# A helical minibinder for a DUF2384 domain-containing protein

The surface this binder covers is formed mainly by two helices and the loops that follow them, and it mixes nonpolar side chains with acidic ones. It belongs to a DUF2384 domain-containing protein from Pseudoxanthomonas sp. GM95. Every structure and binding outcome described here is computed, and none is measured.

Target sequence: MNASLALLDTAIEQDILSVAGLLESSPQAVMDWYHAVPIRALGDETAAELVCQGRGSAVMAFLWAVIEIELETNW

Starting binder, 90 residues: SEAIRRAAKAFVGVLLLLHILKLHREGINPKTREEKYAFMEKALDFVEEEVRKLLKENPEIPEEAREEILAIIAHWKRRLRELKEAAKAQ

Predicted complex (target, then binder):
């Protein structure tokens, strides 16, 4: 078993949960989303499923795109 | 140019994300919407400091790229201030 890869998976999970927490106030809702809500833009897979597939970076890019929309709103 | 603006936005975005993650790992966990915008504003202040140092150390960077990078930072700082104030009023 490659313990270094398991630690990297844990690190990306925590990073994703941290960033998702910026968008959603409830830690419970973040966890529910992470494990149960399919991401339509990423093939209707959950964040947890995508991380298990080594696609955690795609999940992070998705969350950042959502944040960026708020930052780019013109006045 | 549009390509330069897009690249500058990606550059600033990556730096901001990295500082957000760094602050979270240091134990800073904002809870309210106002605190979350203030937290991102703080992270962007670190990004601005780092960027200004990089631009000073790398004079070969074209003026258009320098202008686009700094304009994005200024715009996002203004936007975060506005979002923070709006959240405070709610």
């Amino acid at each position: 078993m490659n313990a270094s890869l398991a630690l990297l998976d844990t690190a990306i999970e925590q990073d994703i949960l941290s960033v998702a927490g910026l968008l959603e106030s409830s830690p419970q809702a973040v966890m529910d989303w992470y494990h149960a809500v399919p991401i339509r833009a990423l093939g209707d897979e959950t964040a947890a499923e995508l991380v298990c597939q080594g696609r955690g970076s795609a999940v992070m890019a998705f969350l950042w795109a959502v944040i960026e929309i708020e930052l780019e709103t013109n006045w | 140019s549009e390509a330069i603006r897009r690249a500058a936005k990606a550059f600033v975005g990556v730096l901001l994300l990295l500082h957000i993650l760094k602050l979270h790992r240091e134990g800073i966990n904002p809870k309210t919407r106002e605190e979350k915008y203030a937290f991102m504003e703080k992270a962007l202040d670190f990004v601005e400091e780092e960027v200004r140092k990089l631009l000073k150390e790398n004079p070969e960077i074209p003026e258009e790229a320098r202008e686009e990078i700094l304009a994005i930072i200024a715009h996002w700082k203004r936007r975060l201030r506005e979002l923070k104030e709006a959240a405070k009023a709610q």

Each variant is built on the baseline, the best design so far, and compared with it.

## Around target Glu70 and Leu71

Problem: What does Y37W, in binder helix 2, do to binding?

Solution: It is predicted to improve binding. Tyr37 hydrogen-bonds to target Glu70, whereas Trp37 only grazes it, and binder Arg79 gains a salt bridge to that glutamate. Removing the hydroxyl may free the carboxylate for a charged partner. Y37W joins the baseline.

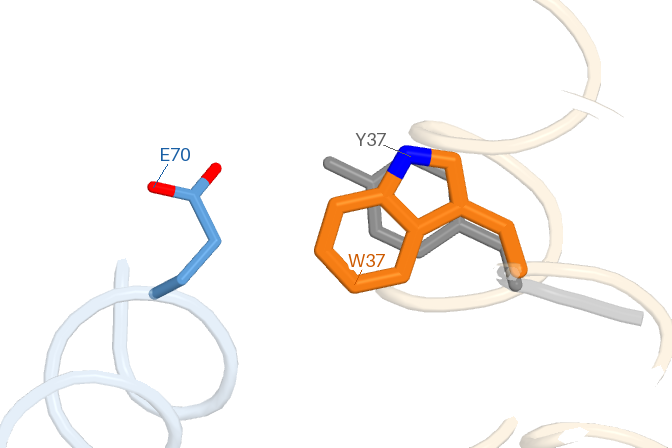
Y37W beside target Glu70, with the old side chain gray, the new one orange and target residues blue. Each close-up shows one of several predicted models, with close polar atoms joined by dashes; only those that persist from model to model count as bonds in the text.

Problem: How does R79K, which keeps the positive charge in helix 3, fare?

Solution: The variant is expected to be a weaker binder. Arg79 forms a salt bridge with target Glu70, hydrogen-bonds to the backbone of Glu70 and Thr73, and rests against Leu71 and Thr73. Lys79 keeps only the Leu71 contact, probably because a single amino group cannot reach several acceptors as arginine's broad guanidinium does. Arg79 stays.

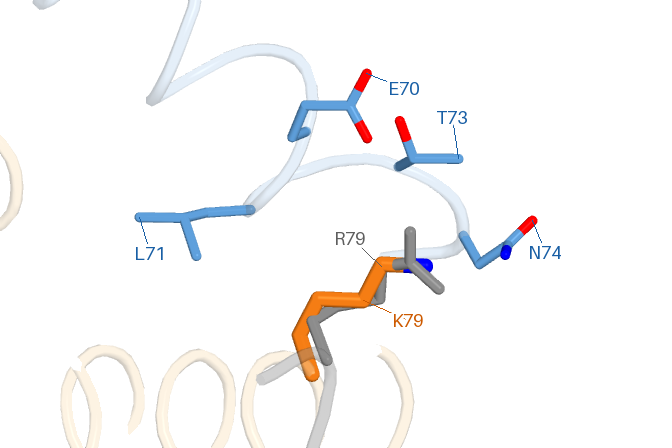
R79K with target Glu70, Leu71, Thr73 and Asn74.

Problem: What follows from R5I/W76V, in helices 1 and 3?

Solution: The pair is computed to be highly unfavorable, and no reliable binding arrangement emerges. Arg5 has no persistent target contact, but Trp76 lies against target Leu71 and hydrogen-bonds to Glu72. Valine has neither the reach nor the hydrogen-bond donor, which makes W76V a plausible cause, although neither change is tested alone. The baseline stands.

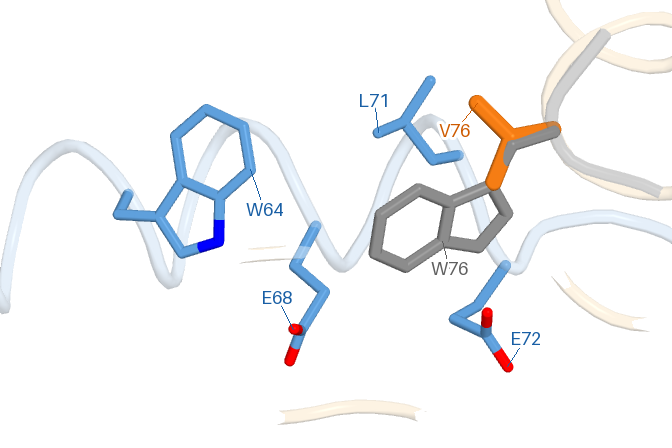
W76V with target Trp64, Glu68, Leu71 and Glu72, the variant superimposed on the earlier design's pose.

## Target Leu22 and the flanks of the site

Problem: Where does F39V/L83E, in helices 2 and 3, leave the design?

Solution: It is predicted to impair binding severely, leaving the complex uncertain. In the baseline, Phe39 covers target Leu22 and Leu83 touches Glu70. Valine would shrink the first contact, while glutamate would bring like charges together at the second. Either could be responsible, and neither is kept.

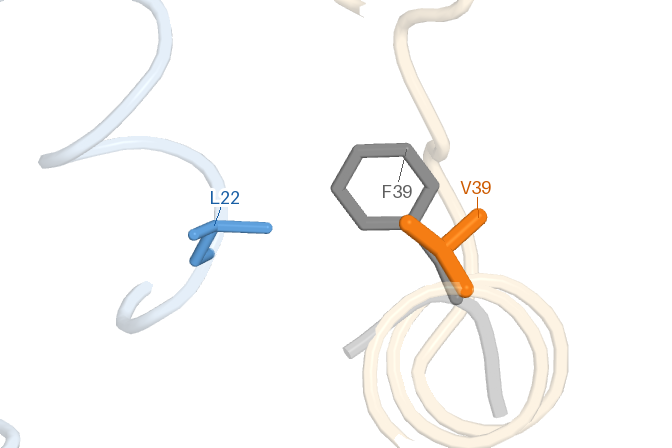
F39V near target Leu22, with the variant overlaid on the earlier design's pose.

Problem: What is the effect of R5Q, near the start of helix 1?

Solution: This change is disfavored by the calculation. Neither side chain holds a steady contact with the target. Elsewhere, binder Lys9 stops touching target Glu68, and Arg79 loses its hydrogen bond to the Thr73 backbone, but these indirect shifts do not establish a cause. Arg5 remains.

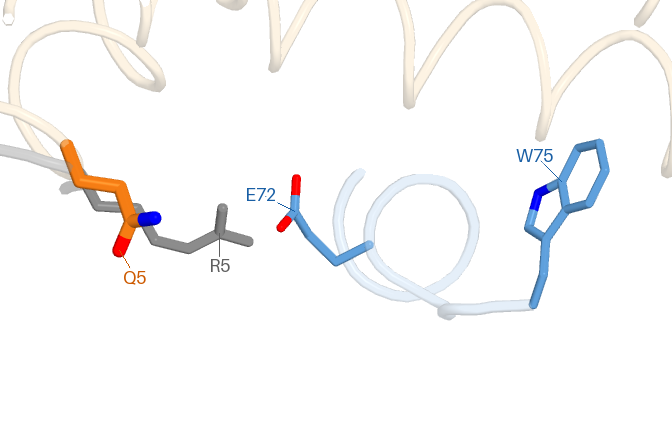
R5Q with target Glu72 and Trp75.

Problem: How does the design respond to L80Y in helix 3?

Solution: The change is predicted to be strongly deleterious, with no dependable placement of the binder. Leu80 sits against target Leu71, a close pairing of aliphatic groups. A longer, rigid ring tipped with a hydroxyl probably does not fit that space, so leucine is retained.

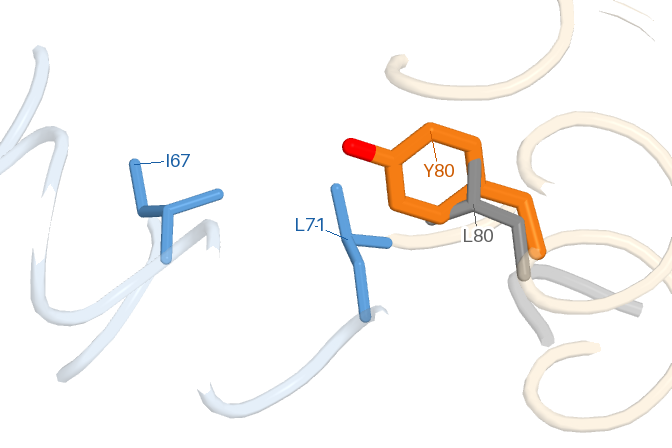
L80Y with target Ile67 and Leu71.

Problem: What happens with L21F in helix 1?

Solution: A weaker binder is expected. Leu21 touches target Asp15 and Met60, and Phe21 keeps both while adding Val19. However, binder Leu17 loses Met60, and Lys9 loses its packing against Glu68. The ring may gain its contact by displacing a neighbor, and the change is dropped.

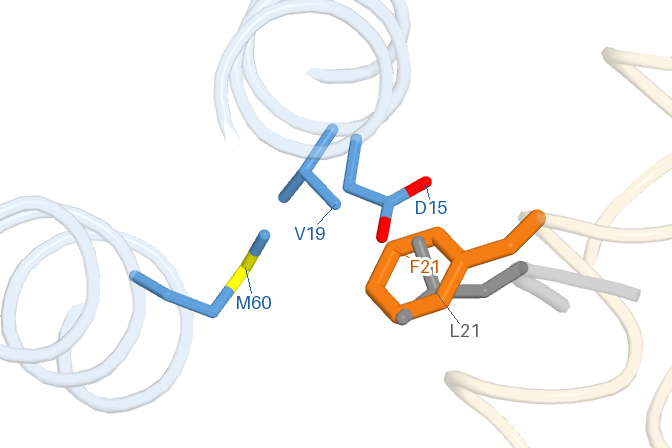
L21F with target Asp15, Val19 and Met60.

Problem: What does R5W do at the start of helix 1?

Solution: It is predicted to be neutral, and the baseline is unchanged. Unlike arginine, Trp5 reaches target Trp75. The Lys9–Glu68 packing and the Arg79–Thr73 hydrogen bond disappear, just as with R5Q. The new aromatic contact may offset whatever removing arginine costs.

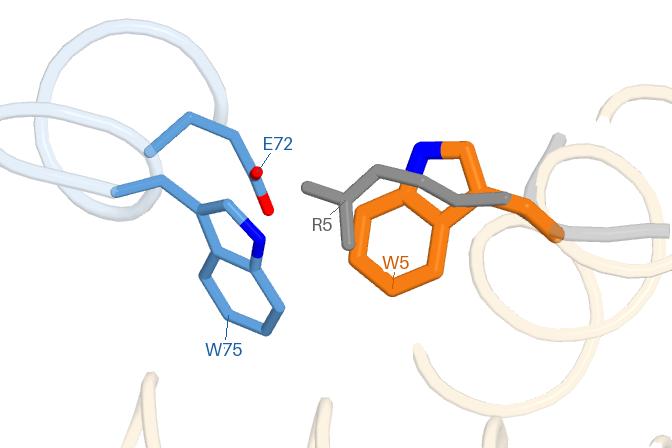
R5W with target Glu72 and Trp75.

## The Met60–Trp64 face and the turn after Gly21

Problem: What comes of G13W in helix 1?

Solution: It is computed to be very unfavorable, and the binder has no convincing position on the target. Gly13 makes only glancing contact with target Trp64. Its lack of a side chain probably lets the helix approach that ring, leaving no room for a second indole. Glycine stays.

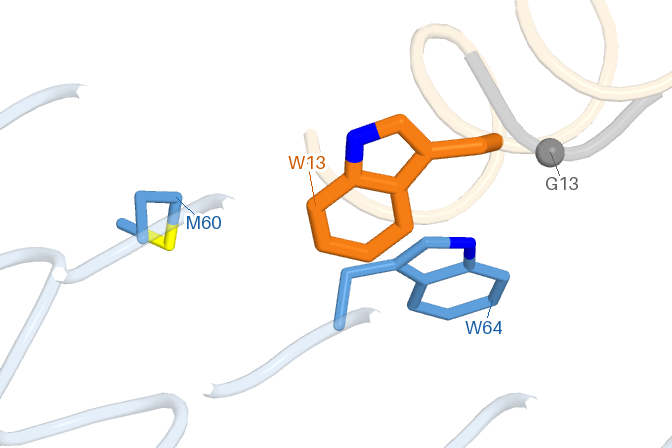
G13W with target Met60 and Trp64.

Problem: How does L21P/K36L, in helices 1 and 2, compare?

Solution: The calculation strongly disfavors it and yields no trustworthy complex. Leu21 normally meets target Asp15 and Met60, while Lys36 touches Gly21 and Leu22 and hydrogen-bonds to the backbone of Gly21 and Glu24. Proline tends to disrupt a helix, and a leucine side chain cannot donate hydrogen bonds. Their effects cannot be separated, and both are discarded.

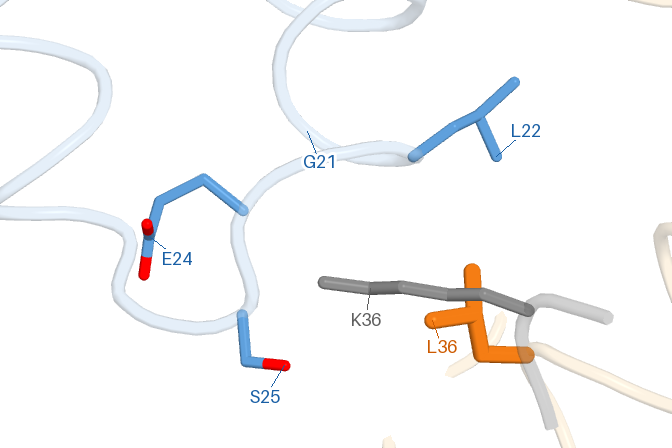
K36L with target Gly21, Leu22, Glu24 and Ser25, the variant placed on the earlier design's pose.

Problem: What does L17F in helix 1 bring?

Solution: It is predicted to impair binding. Phe17 preserves leucine's contacts with target Met60 and Trp64 and adds Val19. Meanwhile, binder Lys36 loses its hydrogen bond to the Glu24 backbone, Met40 leaves Leu22, and Lys9 no longer lies against Glu68. The extra bulk may shift the binder and loosen distant contacts, so Leu17 remains.

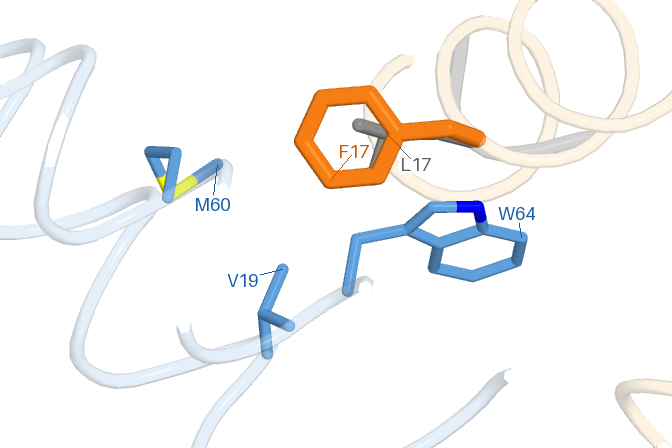
L17F with target Val19, Met60 and Trp64.

Problem: What is the result of R5Y/K36F, in helices 1 and 2?

Solution: This variant is expected to be a much weaker binder, with no well-defined binding mode. Arg5 has no lasting target contact to lose, whereas phenylalanine cannot replace Lys36's hydrogen bonds to the target's Gly21 and Glu24 backbone. Since position 5 tolerates tryptophan, suspicion falls on K36F, though it is never tested alone. The baseline holds.

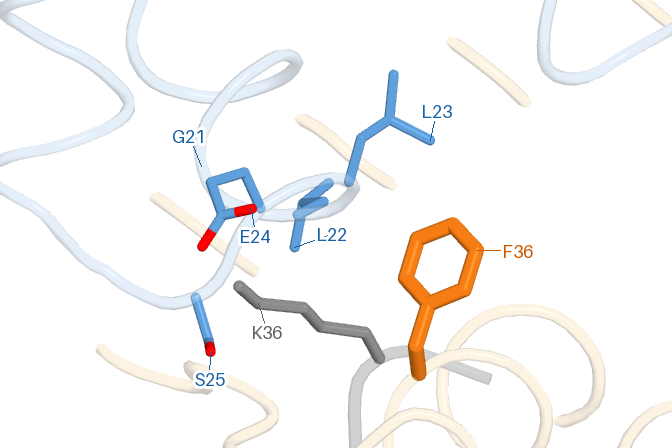
K36F with target Gly21, Leu22, Leu23, Glu24 and Ser25.

## The acidic edges and binder helices 1 and 2

Problem: How does H75R in helix 3 fare?

Solution: The change is predicted to be beneficial. Binder His75 hydrogen-bonds to the backbone of target Leu71 and touches target Trp75. Arg75 keeps the tryptophan contact and trades the hydrogen bond for a salt bridge with Glu72. A longer, reliably positive side chain appears to suit this acidic edge, and H75R enters the baseline.

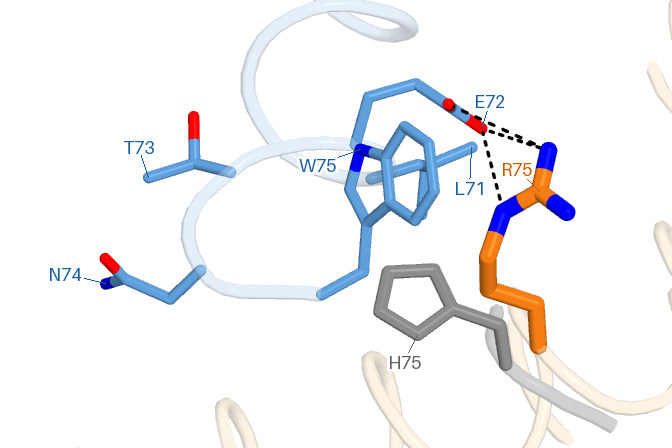
H75R with target Leu71, Glu72, Thr73, Asn74 and Trp75.

Problem: What happens when helix 1 carries L17K?

Solution: The change is computed to be highly unfavorable. Leu17 contacts target Met60 and Trp64, but Lys17 touches only Trp64. Placing a charge against this nonpolar surface probably carries a cost for shedding water. Taken with L17F, this suggests that the position prefers a medium-sized aliphatic group, and leucine stays.

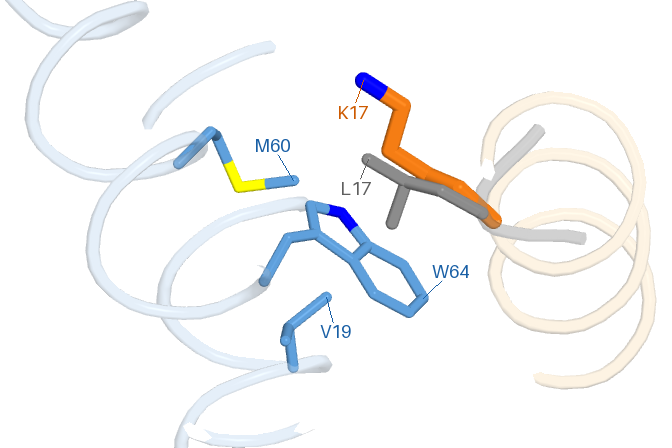
L17K with target Val19, Met60 and Trp64.

Problem: What does L21K/R25V, both in helix 1, do?

Solution: It is predicted to impair binding greatly, and no credible complex forms. Leu21 lies against target Asp15, and Arg25 makes a salt bridge with it. Valine cannot form that bridge, and a lysine one turn away does not rescue the pair. The contribution of each change is unknown, and neither is kept.

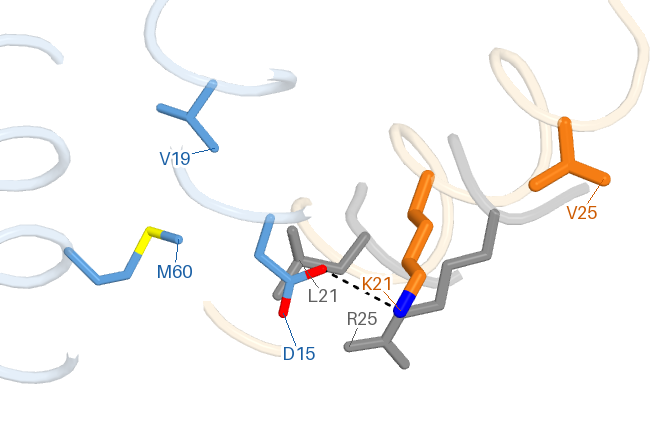
L21K/R25V with target Asp15, Val19 and Met60.

Problem: How does L16M/H24F, also in helix 1, turn out?

Solution: It is expected to be a stronger binder. Met16 contacts target Trp64, as Leu16 does. His24 touches only Ser18, while Phe24 extends across Ser18, Val19 and Leu22. Elsewhere, binder Leu17 loses Trp64, and Arg75 loses target Trp75. Wider nonpolar coverage by phenylalanine is a plausible explanation, but the credit belongs to the pair, and both join the baseline.

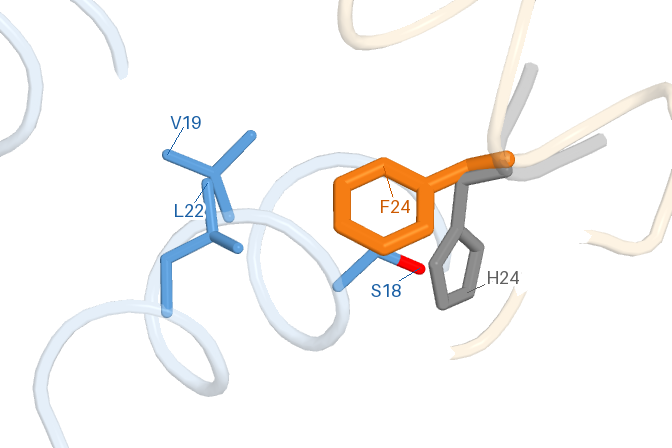
H24F with target Ser18, Val19 and Leu22.

Problem: What is the effect of V51A in helix 2?

Solution: The change is predicted to be neutral. Neither valine nor alanine makes a sustained target contact, so trimming the side chain removes nothing directly from the interface. Val51 is retained.

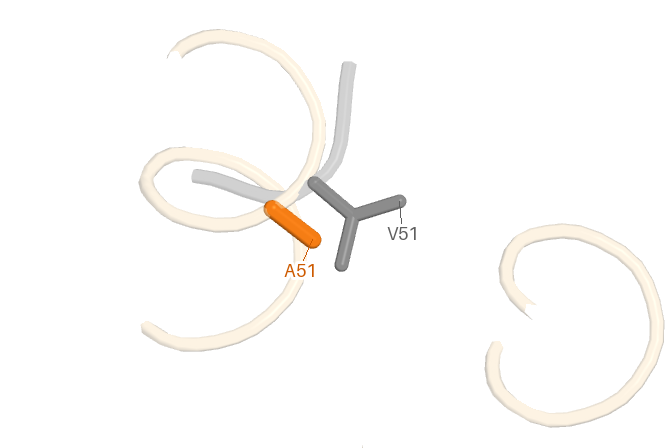
V51A, with no target residue close enough to be drawn.

## The interface as a whole

The best design carries L16M/H24F/Y37W/H75R. It is expected to be a much stronger binder than the starting design, and its interface is modelled with confidence.

Final sequence: SEAIRRAAKAFVGVLMLLHILKLFREGINPKTREEKWAFMEKALDFVEEEVRKLLKENPEIPEEAREEILAIIARWKRRLRELKEAAKAQ

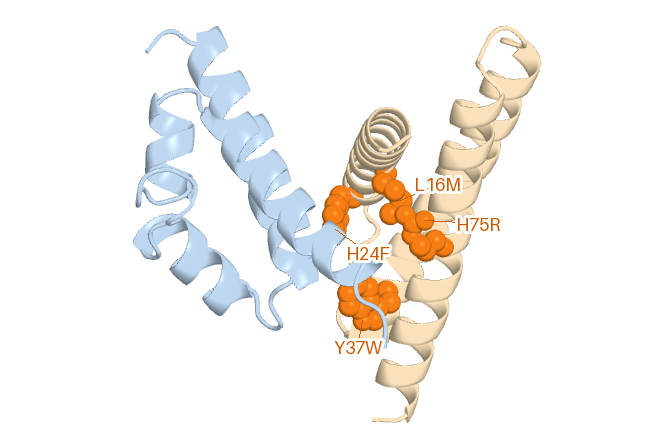
The final complex, with the target pale blue, the binder pale orange and the side chains that differ from the start as orange spheres.

The predictions favor nonpolar cover over the target's hydrophobic residues. Binder Ile20, Phe24, Phe39 and Met40 surround target Leu22, while Met16, Leu17 and Trp76 cover the Met60–Trp64 face. Target Leu71 meets binder Met40, Trp76 and Leu80, and Trp37 and Leu83 lie against Glu70. Size matters, with glycine preferred at binder position 13 and leucine at 17, 21 and 80 over the alternatives tried.

Around these patches, the predictions favor long, positive side chains. Binder Arg25 pairs with target Asp15, Lys9 with Glu68 and Glu72, and Arg75 with Glu72. Arg79 both pairs with Glu70 and hydrogen-bonds to the backbone, while Lys36 engages the backbone at Gly21 and Glu24.

The calculations argue against aromatic bulk at binder positions 13, 17, 21 and 80, against lysine at 17 or 79, and against glutamine at 5. Evidence from paired changes, which is less direct, also discourages shrinking Phe39 or Trp76, putting an acid at 83 or proline at 21, and replacing Arg25 or Lys36 with nonpolar residues.